# Refining a nanobody against an excisionase-family DNA-binding domain

The target is an excisionase-family DNA-binding domain from Mycobacteriaceae: MSENDMVTEQLADTVDESPLHTVPEPPRLYTMEEAADRLRVSREYLYRLRKSGDLIVVKFGRRVLVESAEIDRVIAAARTAA

The starting nanobody, numbered sequentially along its chain, is: QVQLQESGGGLVQPGGSLRLSCAASGSLSRFSQLGWYRQDPGKGRELVALITKGGNTLYAGSVKGRFTISRDNAKNTVYLEMSSLKPEDTAVYYCNADLLIGEYDDEEFWGQGTQVTVSS

The predicted pose of the binder on its target:
């Protein structure tokens, strides 16, 4: 119990308490930096998408996060623009 | 100074409908994103729906297909159309606006909340 306080205590309400039977899945929420890395674009580019309304973000406290489904949507939008 | 004022809450029977309104004191075009959150007593706020300045939307899974977020820039108002209401939708609903400051900063604004109660 006390040894597990190295896990982010601010995110305790997001920790899944049940064992999962499925394979590990990638995180469903990404920081702006992580989302930029996954999309292979700059953070500046993602902030421009946010400013124009072309990127939905989810806020947890002061943190700005991007859902994995939103990353997929952005990729799909780029394919149709090409 | 940004002010957000919610209205339209009330008591409704299961299966009923309500429309929430959130009037902003200035132009909605200032905000990159607007949304609705809800909160039960003693619990954290839960995202319900988001709409961006570009018109992209996101819904919580529990409300998808039943709730619709929209905006009217001429009236500086955001709406939440709620249908097929369930007792678990009972909560205080808060309007939220996200204002970008420079390249990497933002500021959030919240309304005071409007109570929605779904009970037979």
């Amino acid at each position: 119990m006390s040894e597990n306080d190295m896990v982010t205590e601010q995110l305790a309400d997001t920790v899944d308490e049940s064992p999962l039977h499925t394979v590990p899945e990638p995180p469903r929420l990404y920081t702006m930096e992580e989302a930029a890395d996954r999309l292979r674009v700059s953070r500046e580019y993602l902030y421009r998408l946010r400013k124009s309304g072309d990127l939905i973000v989810v806020k947890f406290g002061r943190r700005v996060l991007v859902e994995s489904a939103e990353i997929d949507r952005v990729i799909a939008a780029a394919r149709t623009a090409a | 100074q940004v002010q957000l004022q919610e209205s339209g809450g009330g008591l409704v029977q299961p299966g009923g409908s309500l429309r929430l309104s959130c009037a902003a004191s200035g132009s909605l075009s200032r905000f990159s994103q607007l949304g609705w959150y809800r909160q039960d007593p003693g619990k954290g706020r839960e995202l319900v729906a988001l709409i961006t300045k570009g018109g992209n939307t996101l819904y919580a899974g529990s409300v998808k297909g039943r709730f619709t977020i929209s905006r009217d820039n001429a009236k500086n108002t955001v709406y939440l159309e709620m249908s097929s209401l369930k007792p678990e939708d009972t909560a205080v609903y808060y309007c939220n606006a996200d204002l970008l400051i420079g390249e990497y900063d933002d500021e959030e604004f919240w309304g005071q909340g409007t109570q929605v109660t779904v009970s037979s």

Every structure and binding effect here is a computational prediction, not a measurement.

Trial 1. With G54T in CDR2 and D106Y in CDR3, predicted engagement of the target intensifies. Where glycine only grazed the target, Thr54 hydrogen-bonds to the backbone of target Gly53. Tyr106 gives up salt bridges to target Arg50 and Lys59 but packs against both and Val64. Either replacement could explain the gain, and the pair becomes the incumbent.

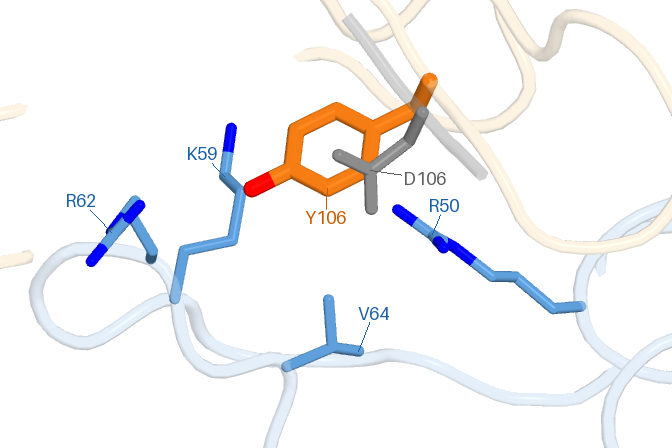
D106Y, with the old side chain gray, the new one orange, and target Arg50, Lys59, Arg62 and Val64 blue. Throughout, dashed lines are the polar contacts of just the one model drawn; a bond that most other predictions lack is treated as absent in the text.

Trial 2. L50F in CDR2 with D98N in CDR3 greatly impairs predicted binding. Phe50 meets target Ile56, as leucine did. Asn98 resembles aspartate in shape but is uncharged, so salt bridges to target Arg50 and Lys59 dwindle to a hydrogen bond with Arg50. Lost charge is a plausible cause, though the bulkier phenylalanine may contribute. The incumbent stays.

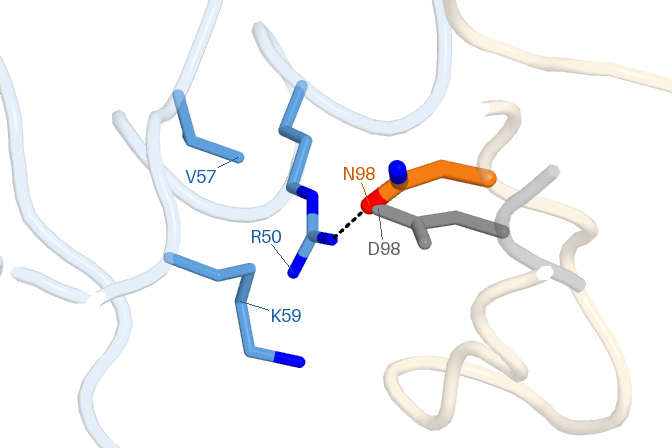
D98N beside target Arg50, Val57 and Lys59.

Trial 3. For S32G and Q33L in CDR1 plus L50K, the computed verdict is strongly destabilizing for binding. The variant cannot be placed reliably on the target, so any explanation is tentative. Leucine lacks the amide with which Gln33 can bond to the backbone of target Val57, and Lys50 would bring a charge toward hydrophobic target Ile56. All three are discarded.

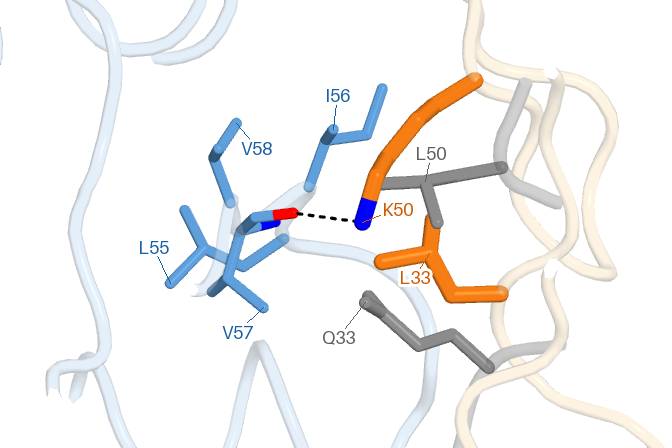
Q33L and L50K with target Leu55, Ile56, Val57 and Val58.

Trial 4. T57W in CDR2 with D98W is predicted to be sharply affinity-reducing. Binder position 57 only brushes target Ile56, before and after. Trp98 lies against target Val57 and Val64 but forfeits both salt bridges, suggesting that hydrophobic contact is a poor substitute for charge here. The incumbent remains.

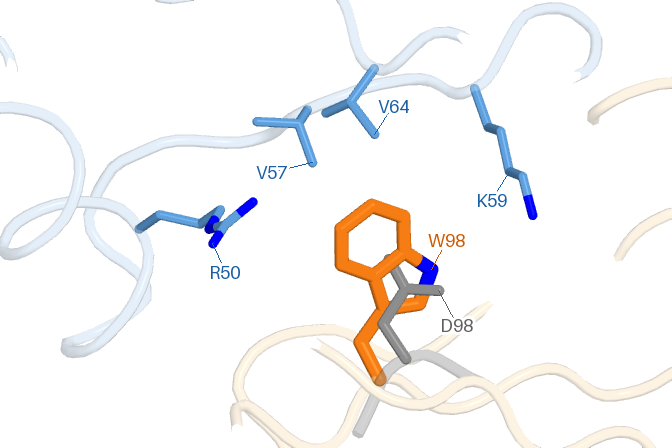
D98W among target Arg50, Val57, Lys59 and Val64.

Trial 5. The modeled complex suggests that L58V in CDR2 and E103L in CDR3 leave binding about where the incumbent has it. Val58 keeps target Ile56 but no longer reaches Glu67. Leu103 covers target Glu44, Tyr47, Arg48 and Lys51, far more than glutamate did, while binder Tyr104 loses its hydrogen bond to Glu44. Gains and losses may cancel, and neither replacement is kept.

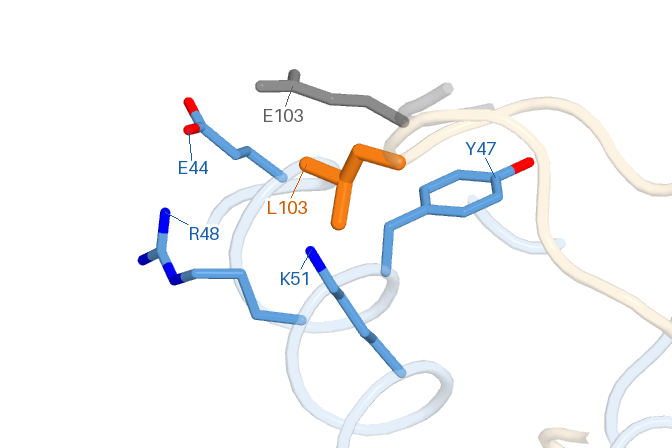
E103L against target Glu44, Tyr47, Arg48 and Lys51.

Trial 6. With D98Q and E108D, both in CDR3, predicted engagement wanes. Asp108 preserves glutamate's salt bridge to target Lys59, whereas neutral Gln98 exchanges its two bridges for a hydrogen bond to target Arg50. Suspicion again falls on the missing charge at 98, and the incumbent holds.

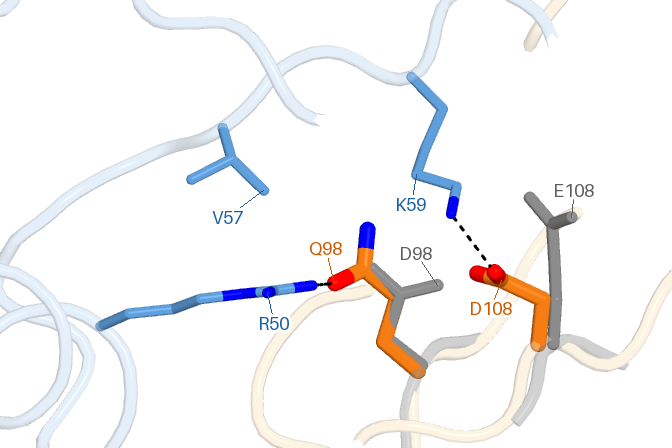
D98Q and E108D near target Arg50, Val57 and Lys59.

Trial 7. S32A, Q33Y and Y106L together severely impair modeled binding. Ala32 remains peripheral. Tyr33 packs broadly but shifts the hydrogen bond from the backbone of target Val57 to that of Leu55. Leu106 retains target Arg50 but loses Lys59 and Val64. Binder Asp98 also loses its bridge to Arg50, so the bulky ring may be disturbing its neighbors. The set is dropped.

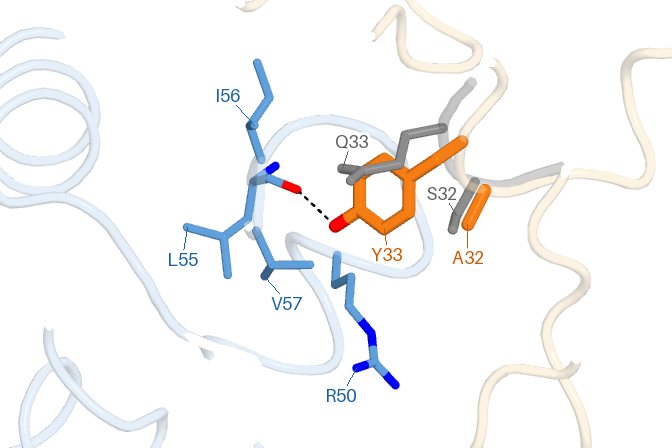
Q33Y and S32A with target Arg50, Leu55, Ile56 and Val57.

Trial 8. For T52S in CDR2 and I101T in CDR3, the computed verdict is stabilizing for binding. Ser52 reproduces threonine's hydrogen bond to the backbone of target Gly53 and its packing against Gly53 and Ile56. Binder position 101 has no lasting contact in either form. The contacts do not explain the gain, but both replacements join the incumbent.

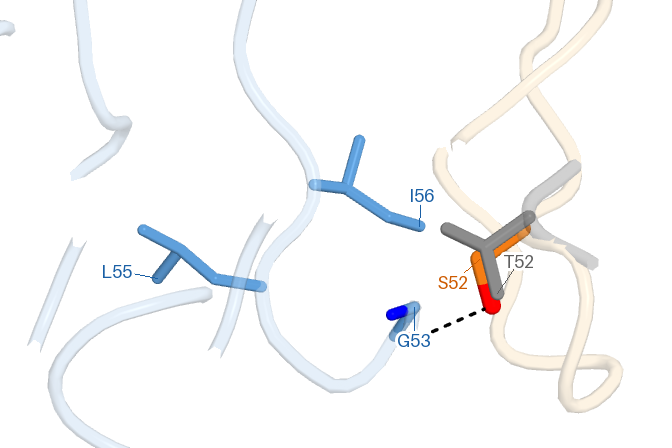
T52S beside target Gly53, Leu55 and Ile56.

Trial 9. The CDR3 set G102E, E103D and Y106E is predicted to be roughly affinity-neutral. Glu102 adds a salt bridge to target Lys51, and Asp103 withdraws from an already faint contact. Glu106 bridges to target Arg50 and hydrogen-bonds to Tyr47, surrendering tyrosine's packing on Lys59 and Val64. The new charge pairs bring no net benefit, so the incumbent stays.

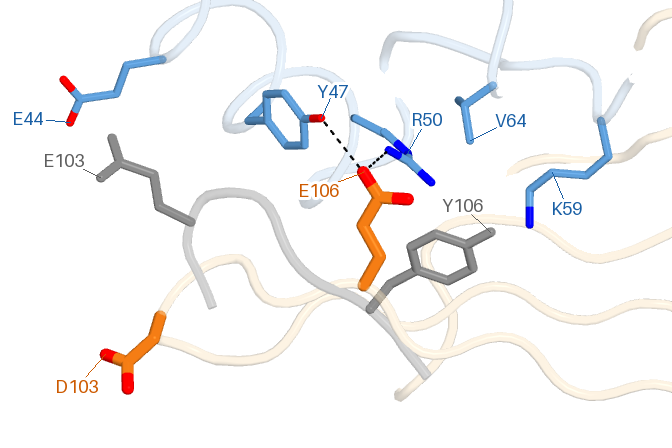
Y106E and E103D with target Glu44, Tyr47, Arg50, Lys59 and Val64.

Trial 10. The model suggests that S52D with Y106I loosens binding greatly relative to the incumbent. Asp52 loses the hydrogen bond to target Gly53 and sits near target Glu70, which probably repels it. Binder Thr54 lets go of Gly53 too. Ile106 touches target Arg50 and Lys51 but leaves Lys59 and Val64. Neither replacement is retained.

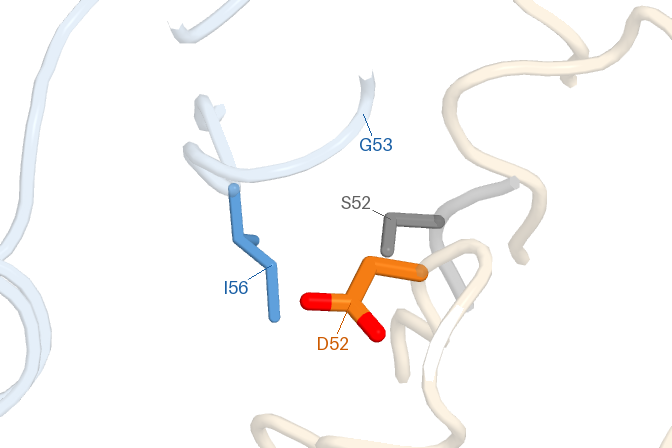
S52D near target Gly53 and Ile56.

Trial 11. With S32D, S52N and Y106D, predicted engagement falls steeply. Asp32 remains marginal, Asn52 keeps serine's contacts, and Asp106 recovers the original salt bridges to target Arg50 and Lys59 in place of tyrosine's packing. Binder Asn96 loses a hydrogen bond to Lys59, but the contacts hardly account for so large a decline. The incumbent stands.

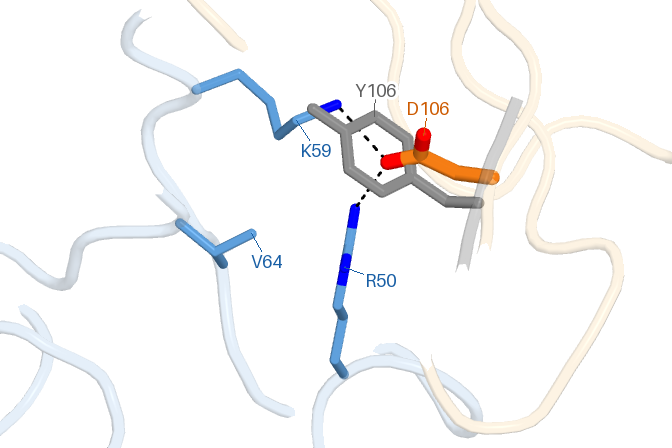
Y106D with target Arg50, Lys59 and Val64.

Trial 12. L50I, Y106E and E108D together improve predicted binding. Ile50 extends leucine's contact with target Ile56 to Val58, and binder Gln33 gains packing on Ile56 and Val57. Glu106 trades tyrosine's packing for a salt bridge to target Arg50, while Asp108 maintains the bridge to Lys59. A snugger hydrophobic fit may help, although no replacement is tested alone. All three enter the incumbent.

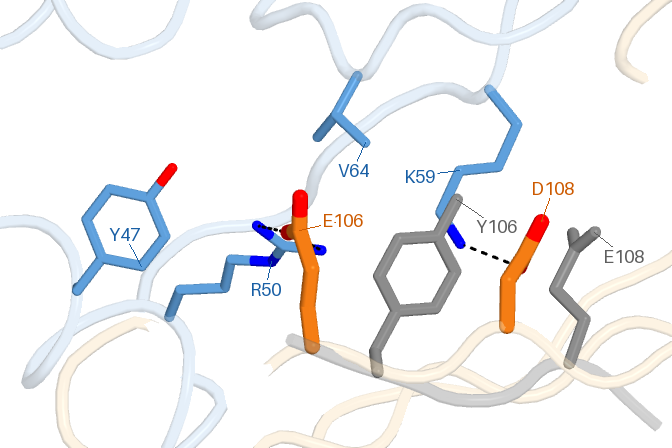
Y106E and E108D with target Tyr47, Arg50, Lys59 and Val64.

Trial 13. For K53Q in CDR2 and D98Y, the computed verdict is heavily destabilizing. Gln53 only skims target Ser52 and Gly53, where lysine packed. Tyr98, like tryptophan earlier, settles on target Val57 and Val64 and abandons both salt bridges. This fits a need for negative charge at 98, and the pair is set aside.

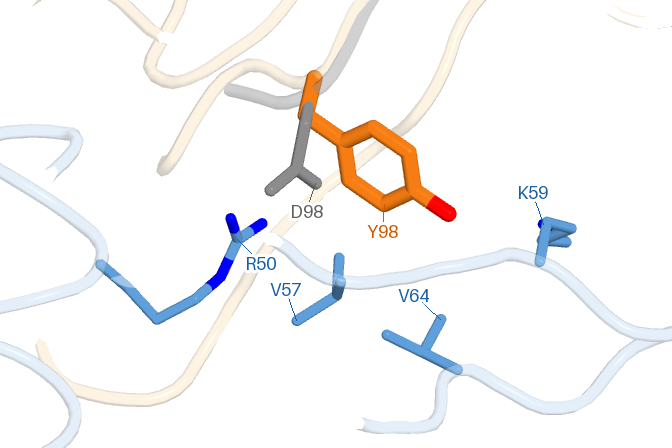
D98Y among target Arg50, Val57, Lys59 and Val64.

Trial 14. L100I and T101S in CDR3 are predicted to be about affinity-neutral. Ile100 covers the same target Tyr47, Arg50 and Lys51 as leucine, and binder position 101 still makes no stable contact. Either aliphatic shape seems to suit the aromatic ring and long side-chain stems here. The incumbent is unchanged.

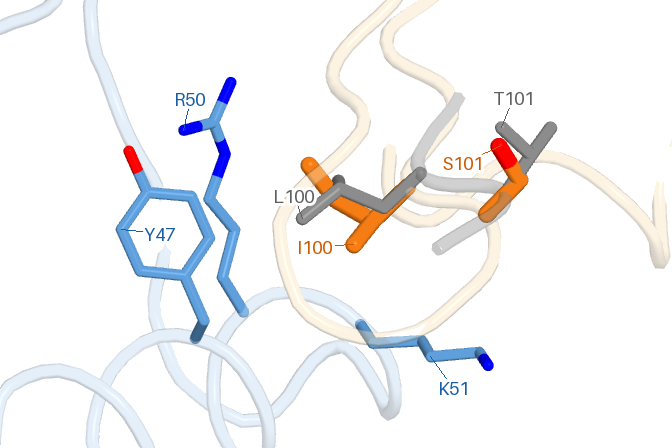
L100I against target Tyr47, Arg50 and Lys51.

Trial 15. The modeled complex suggests that L58A with D105H in CDR3 makes little difference to binding. Ala58 still touches target Ile56 but loses Glu67, as valine did, so that contact looks dispensable. Binder position 105 has no persistent partner before or after. Neither replacement carries forward.

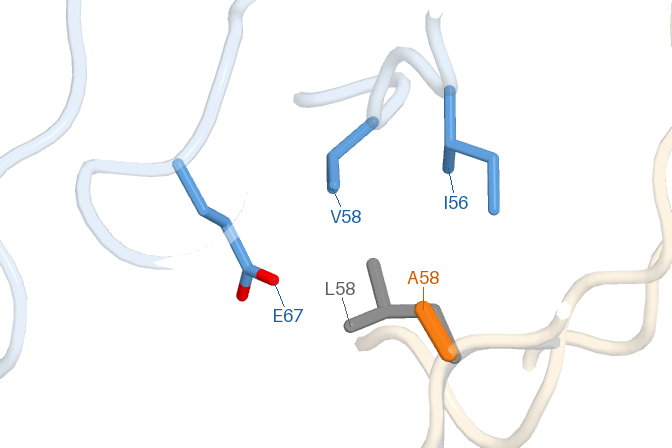
L58A near target Ile56, Val58 and Glu67.

Trial 16. With L28I in CDR1 and L58A, predicted engagement persists essentially unchanged. Neither side chain at binder position 28 holds a contact, and Ala58 again keeps Ile56 while releasing Glu67 on the target. This supports a tolerance for smaller residues at 58, and the incumbent stays.

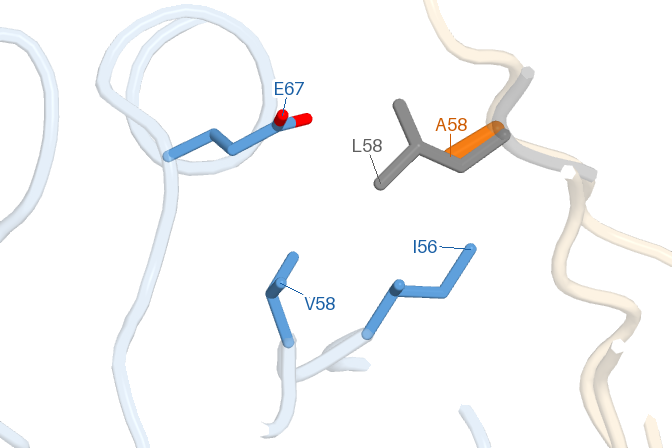
L58A with target Ile56, Val58 and Glu67.

The best design is the incumbent from trial 12, carrying L50I, T52S, G54T, I101T, D106E and E108D relative to the start. It has a confidently modeled interface and far better predicted binding than the starting nanobody.

Its sequence is: QVQLQESGGGLVQPGGSLRLSCAASGSLSRFSQLGWYRQDPGKGRELVAIISKTGNTLYAGSVKGRFTISRDNAKNTVYLEMSSLKPEDTAVYYCNADLLTGEYDEEDFWGQGTQVTVSS

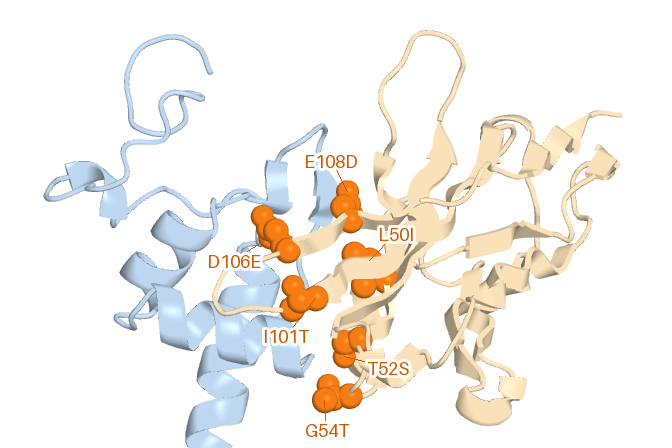
The final complex, with the target pale blue, the binder pale orange, and side chains that differ from the start as orange spheres.

For this target, the predictions favor acidic side chains facing its Arg50 and Lys59. Binder Asp98 bridges both, and every variant replacing it fares worse, although each carries a second change. Glu106 and Asp108 reinforce this pairing, with tyrosine also workable at 106.

Along target residues 53 to 58, the predictions favor backbone hydrogen bonds and compact hydrophobic packing. Binder Ser52 and Thr54, both small and polar, bond to Gly53, Gln33 bonds to Val57, and aliphatic Ile50 covers Ile56 and Val58. From the framework, Tyr37 and Trp110 meet target Lys59. Against the target's helix, the binder offers leucine or isoleucine at 100 and an aromatic Tyr104.

The models argue against neutralizing binder position 98 or putting an acid at 52, near target Glu70. Replacing Gln33, or placing phenylalanine or lysine at 50, also looks risky, though these changes appear only in combinations. Binder positions 58 and 103 seem forgiving, and extra contacts alone do not guarantee better predicted binding.